Interviewer: This site on LsrG, an autoinducer 2-degrading protein from Alphaproteobacteria, mixes greasy side chains with charges and exposed backbone. How does a helical binder cover the first while satisfying the rest?

The target sequence: MFVVTVEVVLKEDVIEELRSAFLAMDKASAEEAGCIKYVSSADVHDPRIIRIYEEWESMDALTLHFKTPHMTEFQKVFASVEASSMQAKVYEISRELPFPN

The starting minibinder, 92 residues long: SVEELIKMIEQLEKELEEQFEQQLKQAEEEMEEKAKKIMATKGGGDEEMTEEIREELQKEMIRKYLNYWKDFFADMQIARALKKKVKKKKKQ

In silico complex, binder last:
């Protein structure tokens, strides 16, 4: 199982202009084979900071995700958006610890 | 003209997208060639060892993809910011 974290810092608070694009991307990504979770969130203190949390069953699933048409469409929607940074990290999960009932 | 500059920037954006796709394709081909060479050298007998090698090659490919994506995103942000400035100048 793989966890992907993405953090994008926008130069301006334009999240309302991007909301429908994030909703469409999250929905399409969550419907992909091997996607366990795909969620976009805005930081509660600074709405210019957007975080994406992803869980994938396999490396194959994640590789295919990068080639999807909805990934390409999402990139086009960002054509007019300026960002000051973007960071992405991939974690391979060795085990998930049980949460007590 | 402003229109010519906008068209040049849009061509640059297309070239950056094509370069990114080419880099991903090359990374996949390199990983496939590495896998073939490893399998040919070892005779392909141990399924468990073959799976471990495949997983390590996939991890390498993901690292390359993330680096290419980071560079692509940065370059596209520069191109898009420039296009925005040129369009703003035309409105003046």

Designer: It lays its second helix along the site, with help from the first. All structures here, and all verdicts on binding, are computed rather than measured. Each variant is compared with the baseline, the best design so far.

Interviewer: Summarise what L66F means for binding.

Designer: Predicted binding is about the same, so the baseline stays. In helix 2, the binder's Leu66 rests on the target's Val90. Phenylalanine also reaches the target's Val4, Phe66 and Ala88, but the wider coverage brings no clear gain.

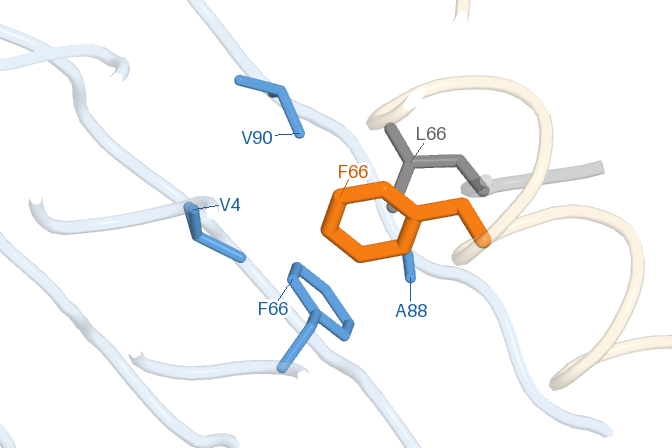
L66F near the target's Val4, Phe66, Ala88 and Val90, with the old side chain gray, the new one orange and target residues blue. Each close-up shows one of several predicted models, with close polar atoms joined by dashes; the text goes by what most predictions agree on, which may be fewer bonds.

Interviewer: How does Y65W/L66Y alter the interaction?

Designer: It leaves the predicted interaction roughly unaltered, and neither mutation is kept. The original residues lie against the target's Phe66 and Val90, respectively. The bulkier pair has no reliable pose, so I can't say how it is accommodated.

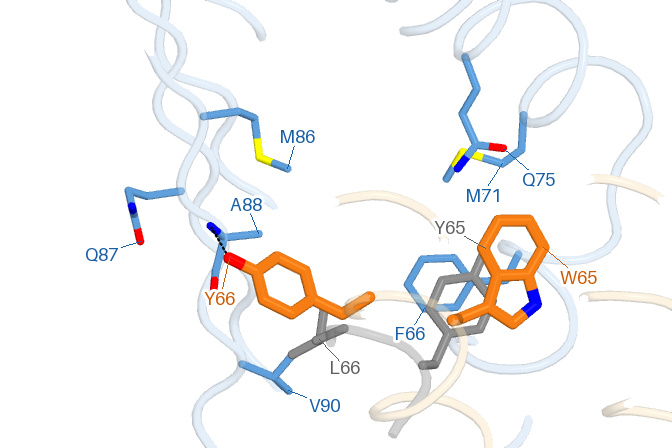
Y65W/L66Y with the target's Phe66, Met71, Gln75 and Val90.

Interviewer: With E28N, would binding suffer?

Designer: No, it is predicted to improve, and this becomes the baseline. In helix 1, the binder's Glu28 forms a salt bridge with the target's Lys67. Neutral asparagine gives that up but still leans on the lysine. Exposed salt bridges are often worth little, though the contacts don't explain the gain.

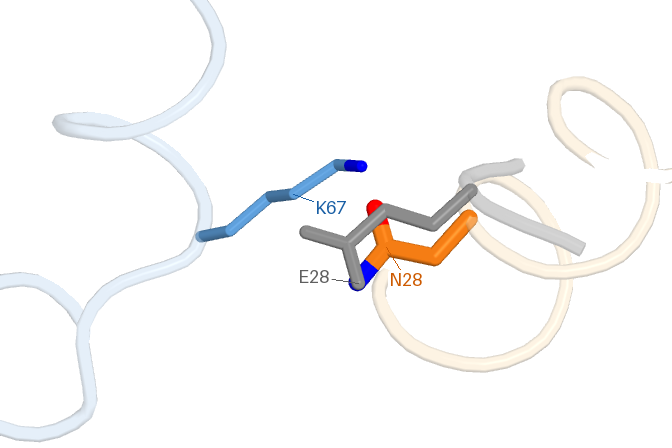
E28N beside the target's Lys67, with the old binder overlaid on the new pose.

Interviewer: With E55D/F73L, does the binder hold on any differently?

Designer: Yes, its predicted hold is far weaker, and we keep the baseline. The binder's Glu55 only grazes the target's Met59, whereas its Phe73 nestles against the target's Ala79, Ala83 and Met86. I suspect the lost ring, but both residues change together and the new pose is uncertain.

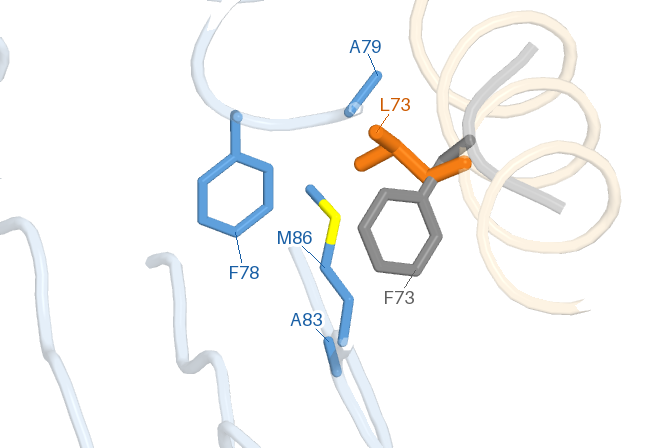
F73L with the target's Phe78, Ala79, Ala83 and Met86.

Interviewer: What is the consequence of Q77D?

Designer: Reduced predicted binding, so it is dropped. Late in helix 2, the binder's Gln77 hydrogen-bonds to the target's backbone at Ala79, Val81 and Ala83. Aspartate is shorter and cannot donate hydrogen bonds, a plausible cause, although there is no trustworthy pose to check.

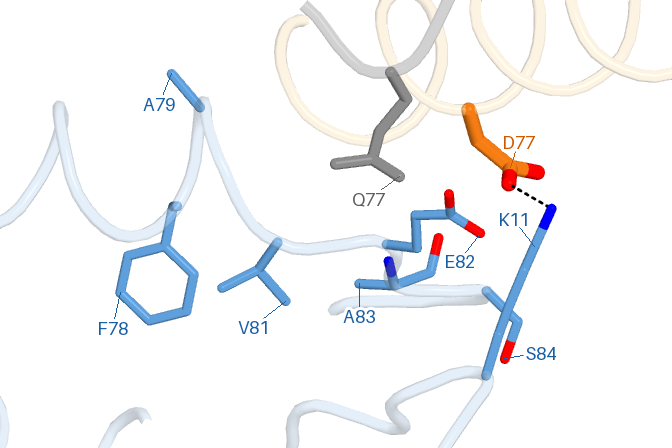
Q77D with the target's Lys11 and the stretch from Phe78 to Ser84.

Interviewer: What does F73A/R80L do to the interaction?

Designer: The predicted interaction is greatly diminished, and the baseline stands. Alanine removes the ring facing the target's Ala79, Ala83 and Met86, while leucine cannot make Arg80's hydrogen bond to the backbone of the target's Ser80. The pose is unresolved, and this pair alone can't apportion blame.

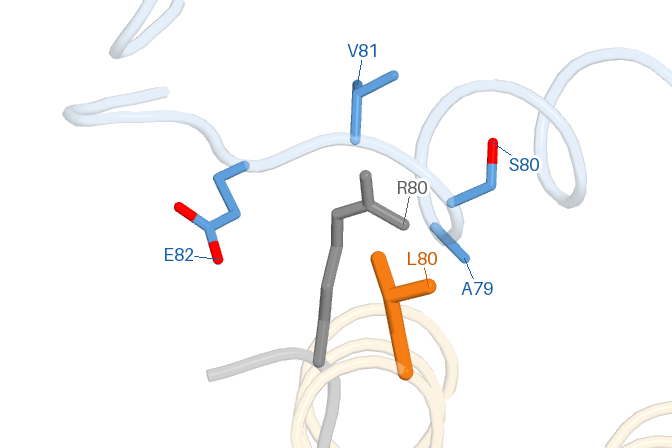
R80L with the target's Ala79, Ser80, Val81 and Glu82.

Interviewer: Would M61F/W69F cost us binding?

Designer: No, predicted binding improves, and both mutations enter the baseline. The binder's Met61 touches the target's Lys67, and phenylalanine adds Thr63. Its Trp69 contacts the target's Met71, Gln75 and Ala88, hydrogen-bonding to Gln75; the smaller Phe69 loses that bond and settles against Gln75, Phe78 and Met86. The binder's Asn28 also gains a hydrogen bond to the target's Lys67. The rings may simply fit better, but neither can take sole credit.

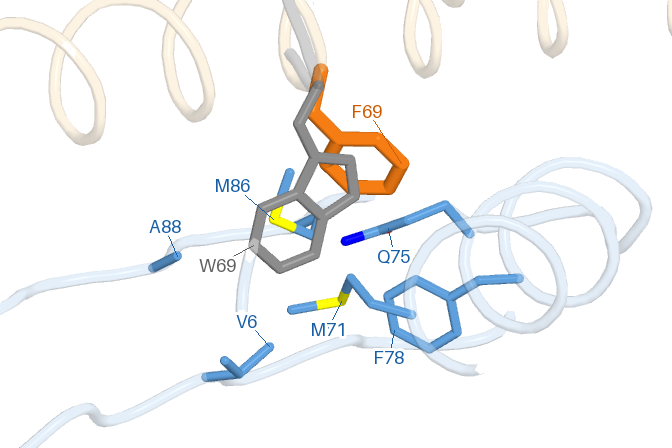
W69F among the target's Met71, Gln75, Phe78, Met86 and Ala88.

Interviewer: On this baseline, does Q77D change the binder's grip?

Designer: Yes, the modelled grip weakens, so Gln77 stays. Aspartate finds a salt bridge with the target's Lys11 but gives up the backbone bonds to Ala79, Val81 and Ala83. The binder's Glu21 also loses its salt bridge to the target's Lys76. The new charge pair apparently cannot repay those losses.

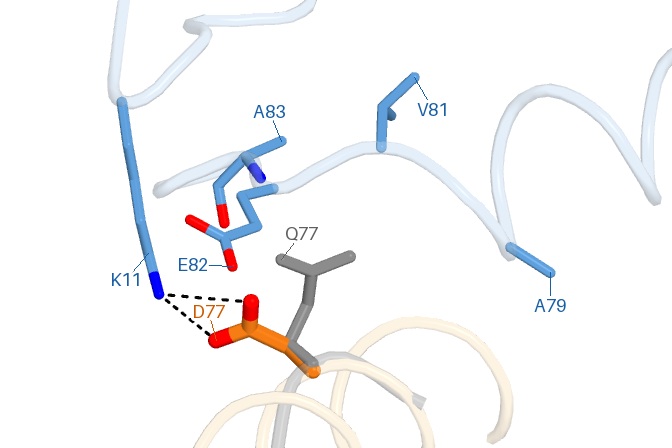
Q77D with the target's Lys11, Ala79, Val81 and Ala83.

Interviewer: Sum up the effect of Q58R/F73V.

Designer: Sharply reduced predicted binding, and both are discarded. The binder's Gln58 lies on the target's Met59 and Thr63 and hydrogen-bonds to Asp60, while its Phe73 covers the target's Phe78, Ala79, Ala83 and Met86. No dependable pose emerges. Shrinking Phe73 is a recurring feature of large losses, but arginine could contribute too.

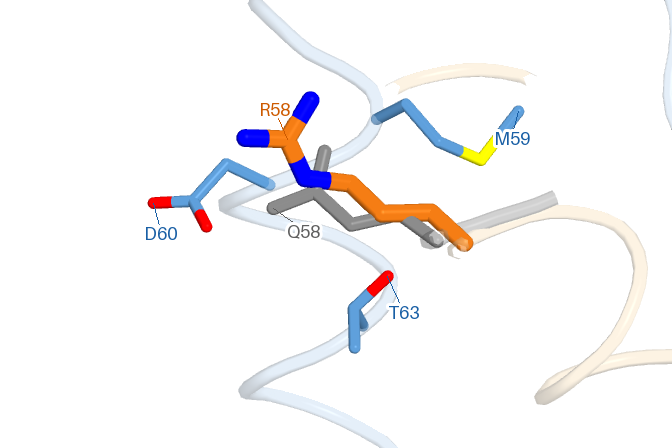
Q58R with the target's Met59, Asp60 and Thr63.

Interviewer: How does Q58E affect the interaction?

Designer: It is diminished in the prediction, so we retain glutamine. Glutamate still lies against the target's Met59 and Thr63, but the hydrogen bond to Asp60 gives way to two neighbouring negative charges. Repulsion is the likely cause.

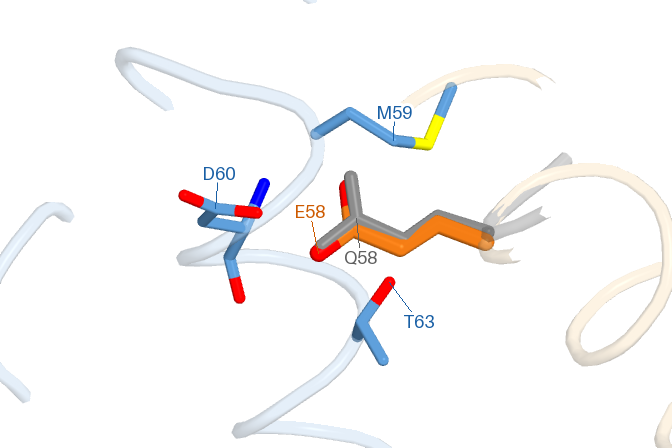
Q58E beside the target's Met59, Asp60 and Thr63.

Interviewer: Would binding suffer with Y65L?

Designer: Yes, it is expected to, and the baseline is unchanged. The binder's Tyr65 touches the target's Phe66 and Met71 and hydrogen-bonds to Gln75. Leucine keeps only Phe66, and the binder's Phe69 trades the target's Phe78 for Phe66 and Met71. A short, branched side chain may fill this space poorly.

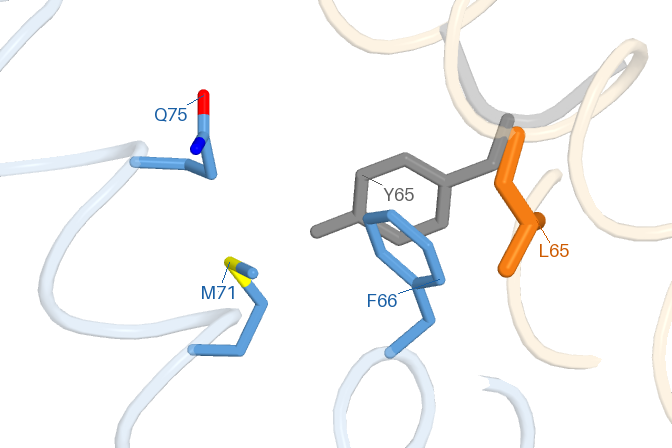
Y65L with the target's Phe66, Met71 and Gln75.

Interviewer: If we swap in R80L alone, is the hold any different?

Designer: Yes, the binder is predicted to hold on better, giving a new baseline. Arginine touches the target's Ser80 and bonds to its backbone. Leucine forgoes the bond but spreads across Ser80, Val81 and Glu82, so packing seems more valuable here. That also points to F73A as the trouble in F73A/R80L, though the baseline has changed since.

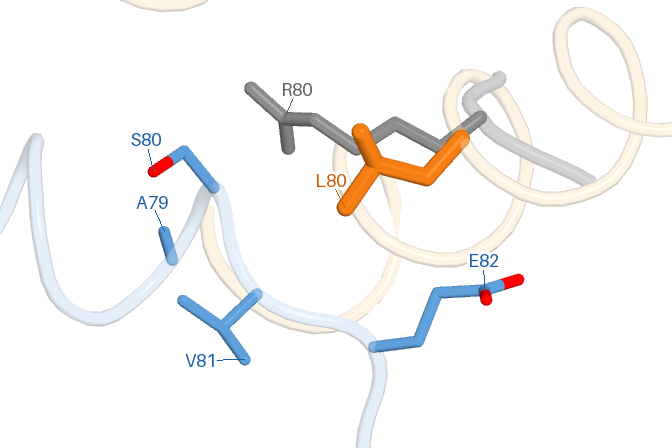
R80L against the target's Ser80, Val81 and Glu82.

Interviewer: What is the binding consequence of G44Q?

Designer: Essentially unaltered predicted binding, and it isn't adopted. The binder's Gly44 sits in the loop between its helices, where neither glycine nor glutamine makes lasting contact with the target.

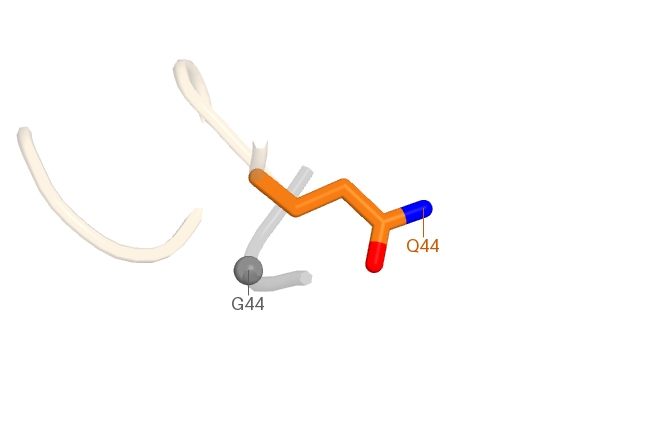
G44Q, with the old binder overlaid on the new pose and no target residue near enough to draw.

Interviewer: State how A74S alters the interaction.

Designer: It leaves the computed interaction much as it is, so alanine stays. Although the binder's Ala74 is next to Phe73 in helix 2, it doesn't steadily engage the target, and neither does serine.

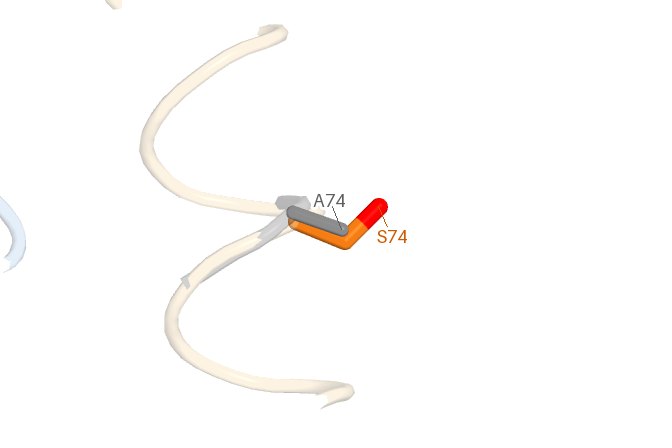
A74S, with no target residue close enough to show.

Interviewer: If Q77A were made, would binding suffer?

Designer: Yes, predicted binding suffers badly, and we keep Gln77. Alanine cannot hydrogen-bond to the target's backbone and only brushes Val81, Glu82 and Ala83. The binder's Glu17 and Glu21 also lose contact with the target's Lys76. Since no charge is introduced, this suggests the glutamine's own reach and bonding matter.

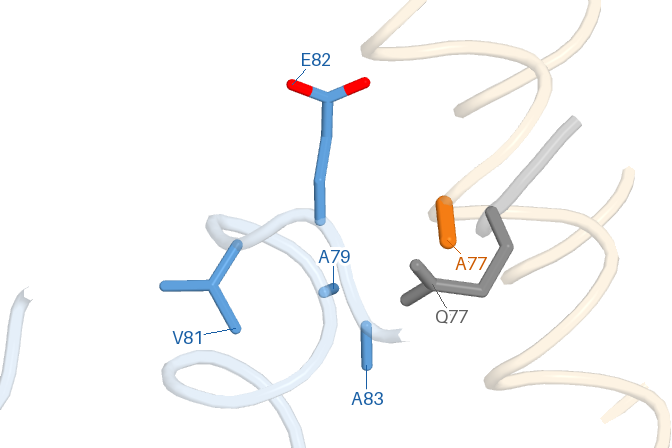
Q77A with the target's Ala79, Val81, Glu82 and Ala83.

Interviewer: Does E51A change how the binder holds on?

Designer: Not really; the predicted hold is as before, and so is the baseline. The binder's Glu51, early in helix 2, sits near the target's Asp60. Alanine removes that like-charge pairing and makes no steady contact, so any repulsion there is probably mild.

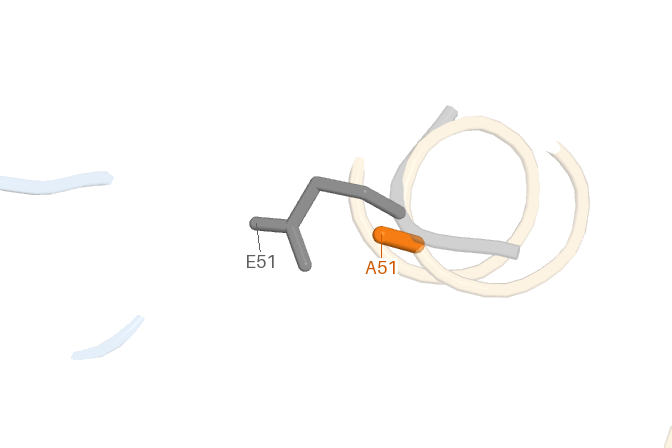
E51A, with no target residue within drawing range.

Interviewer: Summarise the result of Q58E/Q77D.

Designer: Greatly reduced predicted binding, so the pair is set aside. The binder's Glu58 bonds to the backbone of the target's Asp60 but sits near its negative charge. Its Asp77 pairs with the target's Lys11 and bonds to Ala83's backbone, losing Ala79 and Val81. Each mutation is unfavorable alone, and their costs appear to accumulate.

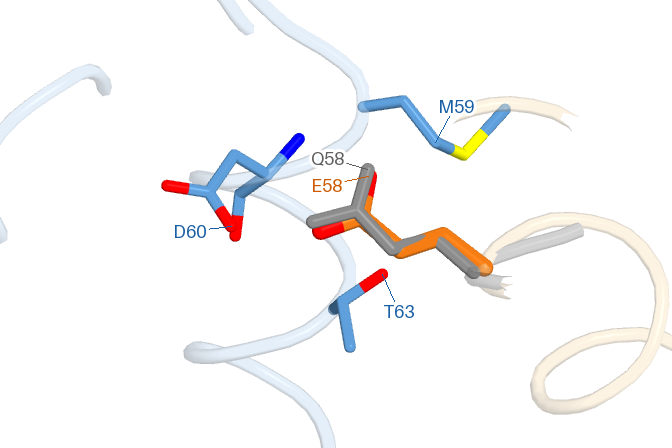
Q58E with the target's Met59, Asp60 and Thr63.

Interviewer: What happens to the interaction with I62V/A81S?

Designer: It is predicted to stay about level, and neither is carried forward. The binder's Ile62 contacts the target's Leu62 and Phe66; valine keeps Phe66 and exchanges Leu62 for Met59. Its Ala81 merely skims the target's Glu82, and serine makes no persistent contact. Valine seems to preserve enough hydrophobic packing.

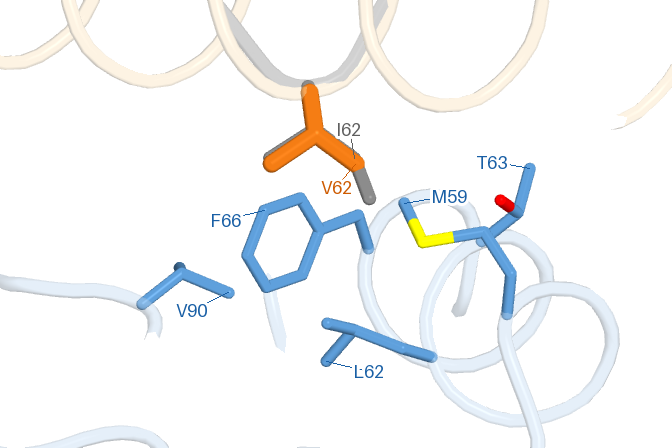
I62V among the target's Met59, Leu62 and Phe66.

Interviewer: Would Y65M harm binding?

Designer: No, it is predicted to hold steady, and the baseline keeps tyrosine. Like leucine, methionine retains the target's Phe66 but loses Met71 and the Gln75 hydrogen bond, while the binder's Phe69 picks up Phe66 and Met71. So that bond alone is unlikely to explain leucine's penalty. Methionine's flexibility may help, but the contacts don't settle it.

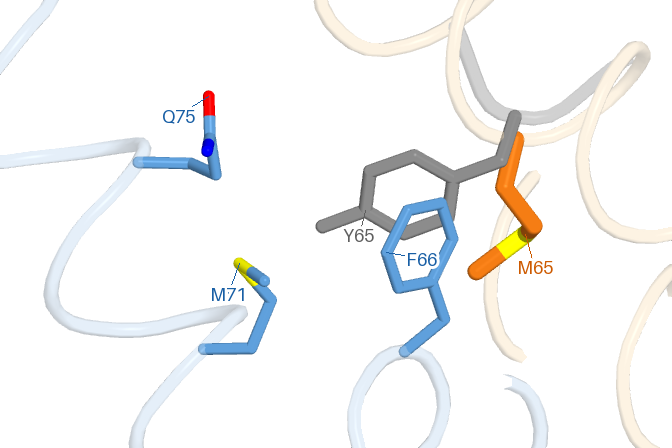
Y65M with the target's Phe66, Met71 and Gln75.

Interviewer: Which design comes out best overall?

Designer: The one carrying E28N/M61F/W69F/R80L. Its predicted binding is far better than the starting design's, and its interface is modelled with confidence.

Its sequence: SVEELIKMIEQLEKELEEQFEQQLKQANEEMEEKAKKIMATKGGGDEEMTEEIREELQKEFIRKYLNYFKDFFADMQIALALKKKVKKKKKQ

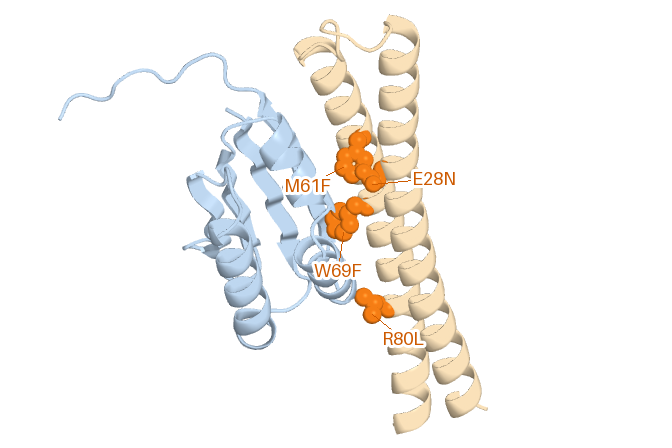
The whole final complex, with the target pale blue, the binder pale orange and side chains that differ from the start as orange spheres.

Interviewer: What does this target want from a binder?

Designer: The predictions favor a hydrophobic stripe along helix 2 with a neutral amide toward each end. The binder's Gln77 bonds to the target's backbone around Val81, and its Gln58 to the target's Asp60. Avoid an acid at either position, or alanine at 77.

Between them, the predictions favor phenylalanine at binder positions 61 and 69, judged as a pair, and at 73, covering the target's surface from Thr63 and Phe66 to Phe78 and Met86. Avoid shrinking Phe73: every such variant fares far worse, though each carries another mutation. Binder position 65 accepts tyrosine or methionine better than leucine, while 62 and 66 tolerate some change in hydrophobic size.

At the edges, the predictions prefer leucine at binder position 80, over the target's Ser80 to Glu82, and asparagine at 28, beside its Lys67. Avoid chasing salt bridges at the expense of packing or backbone hydrogen bonds.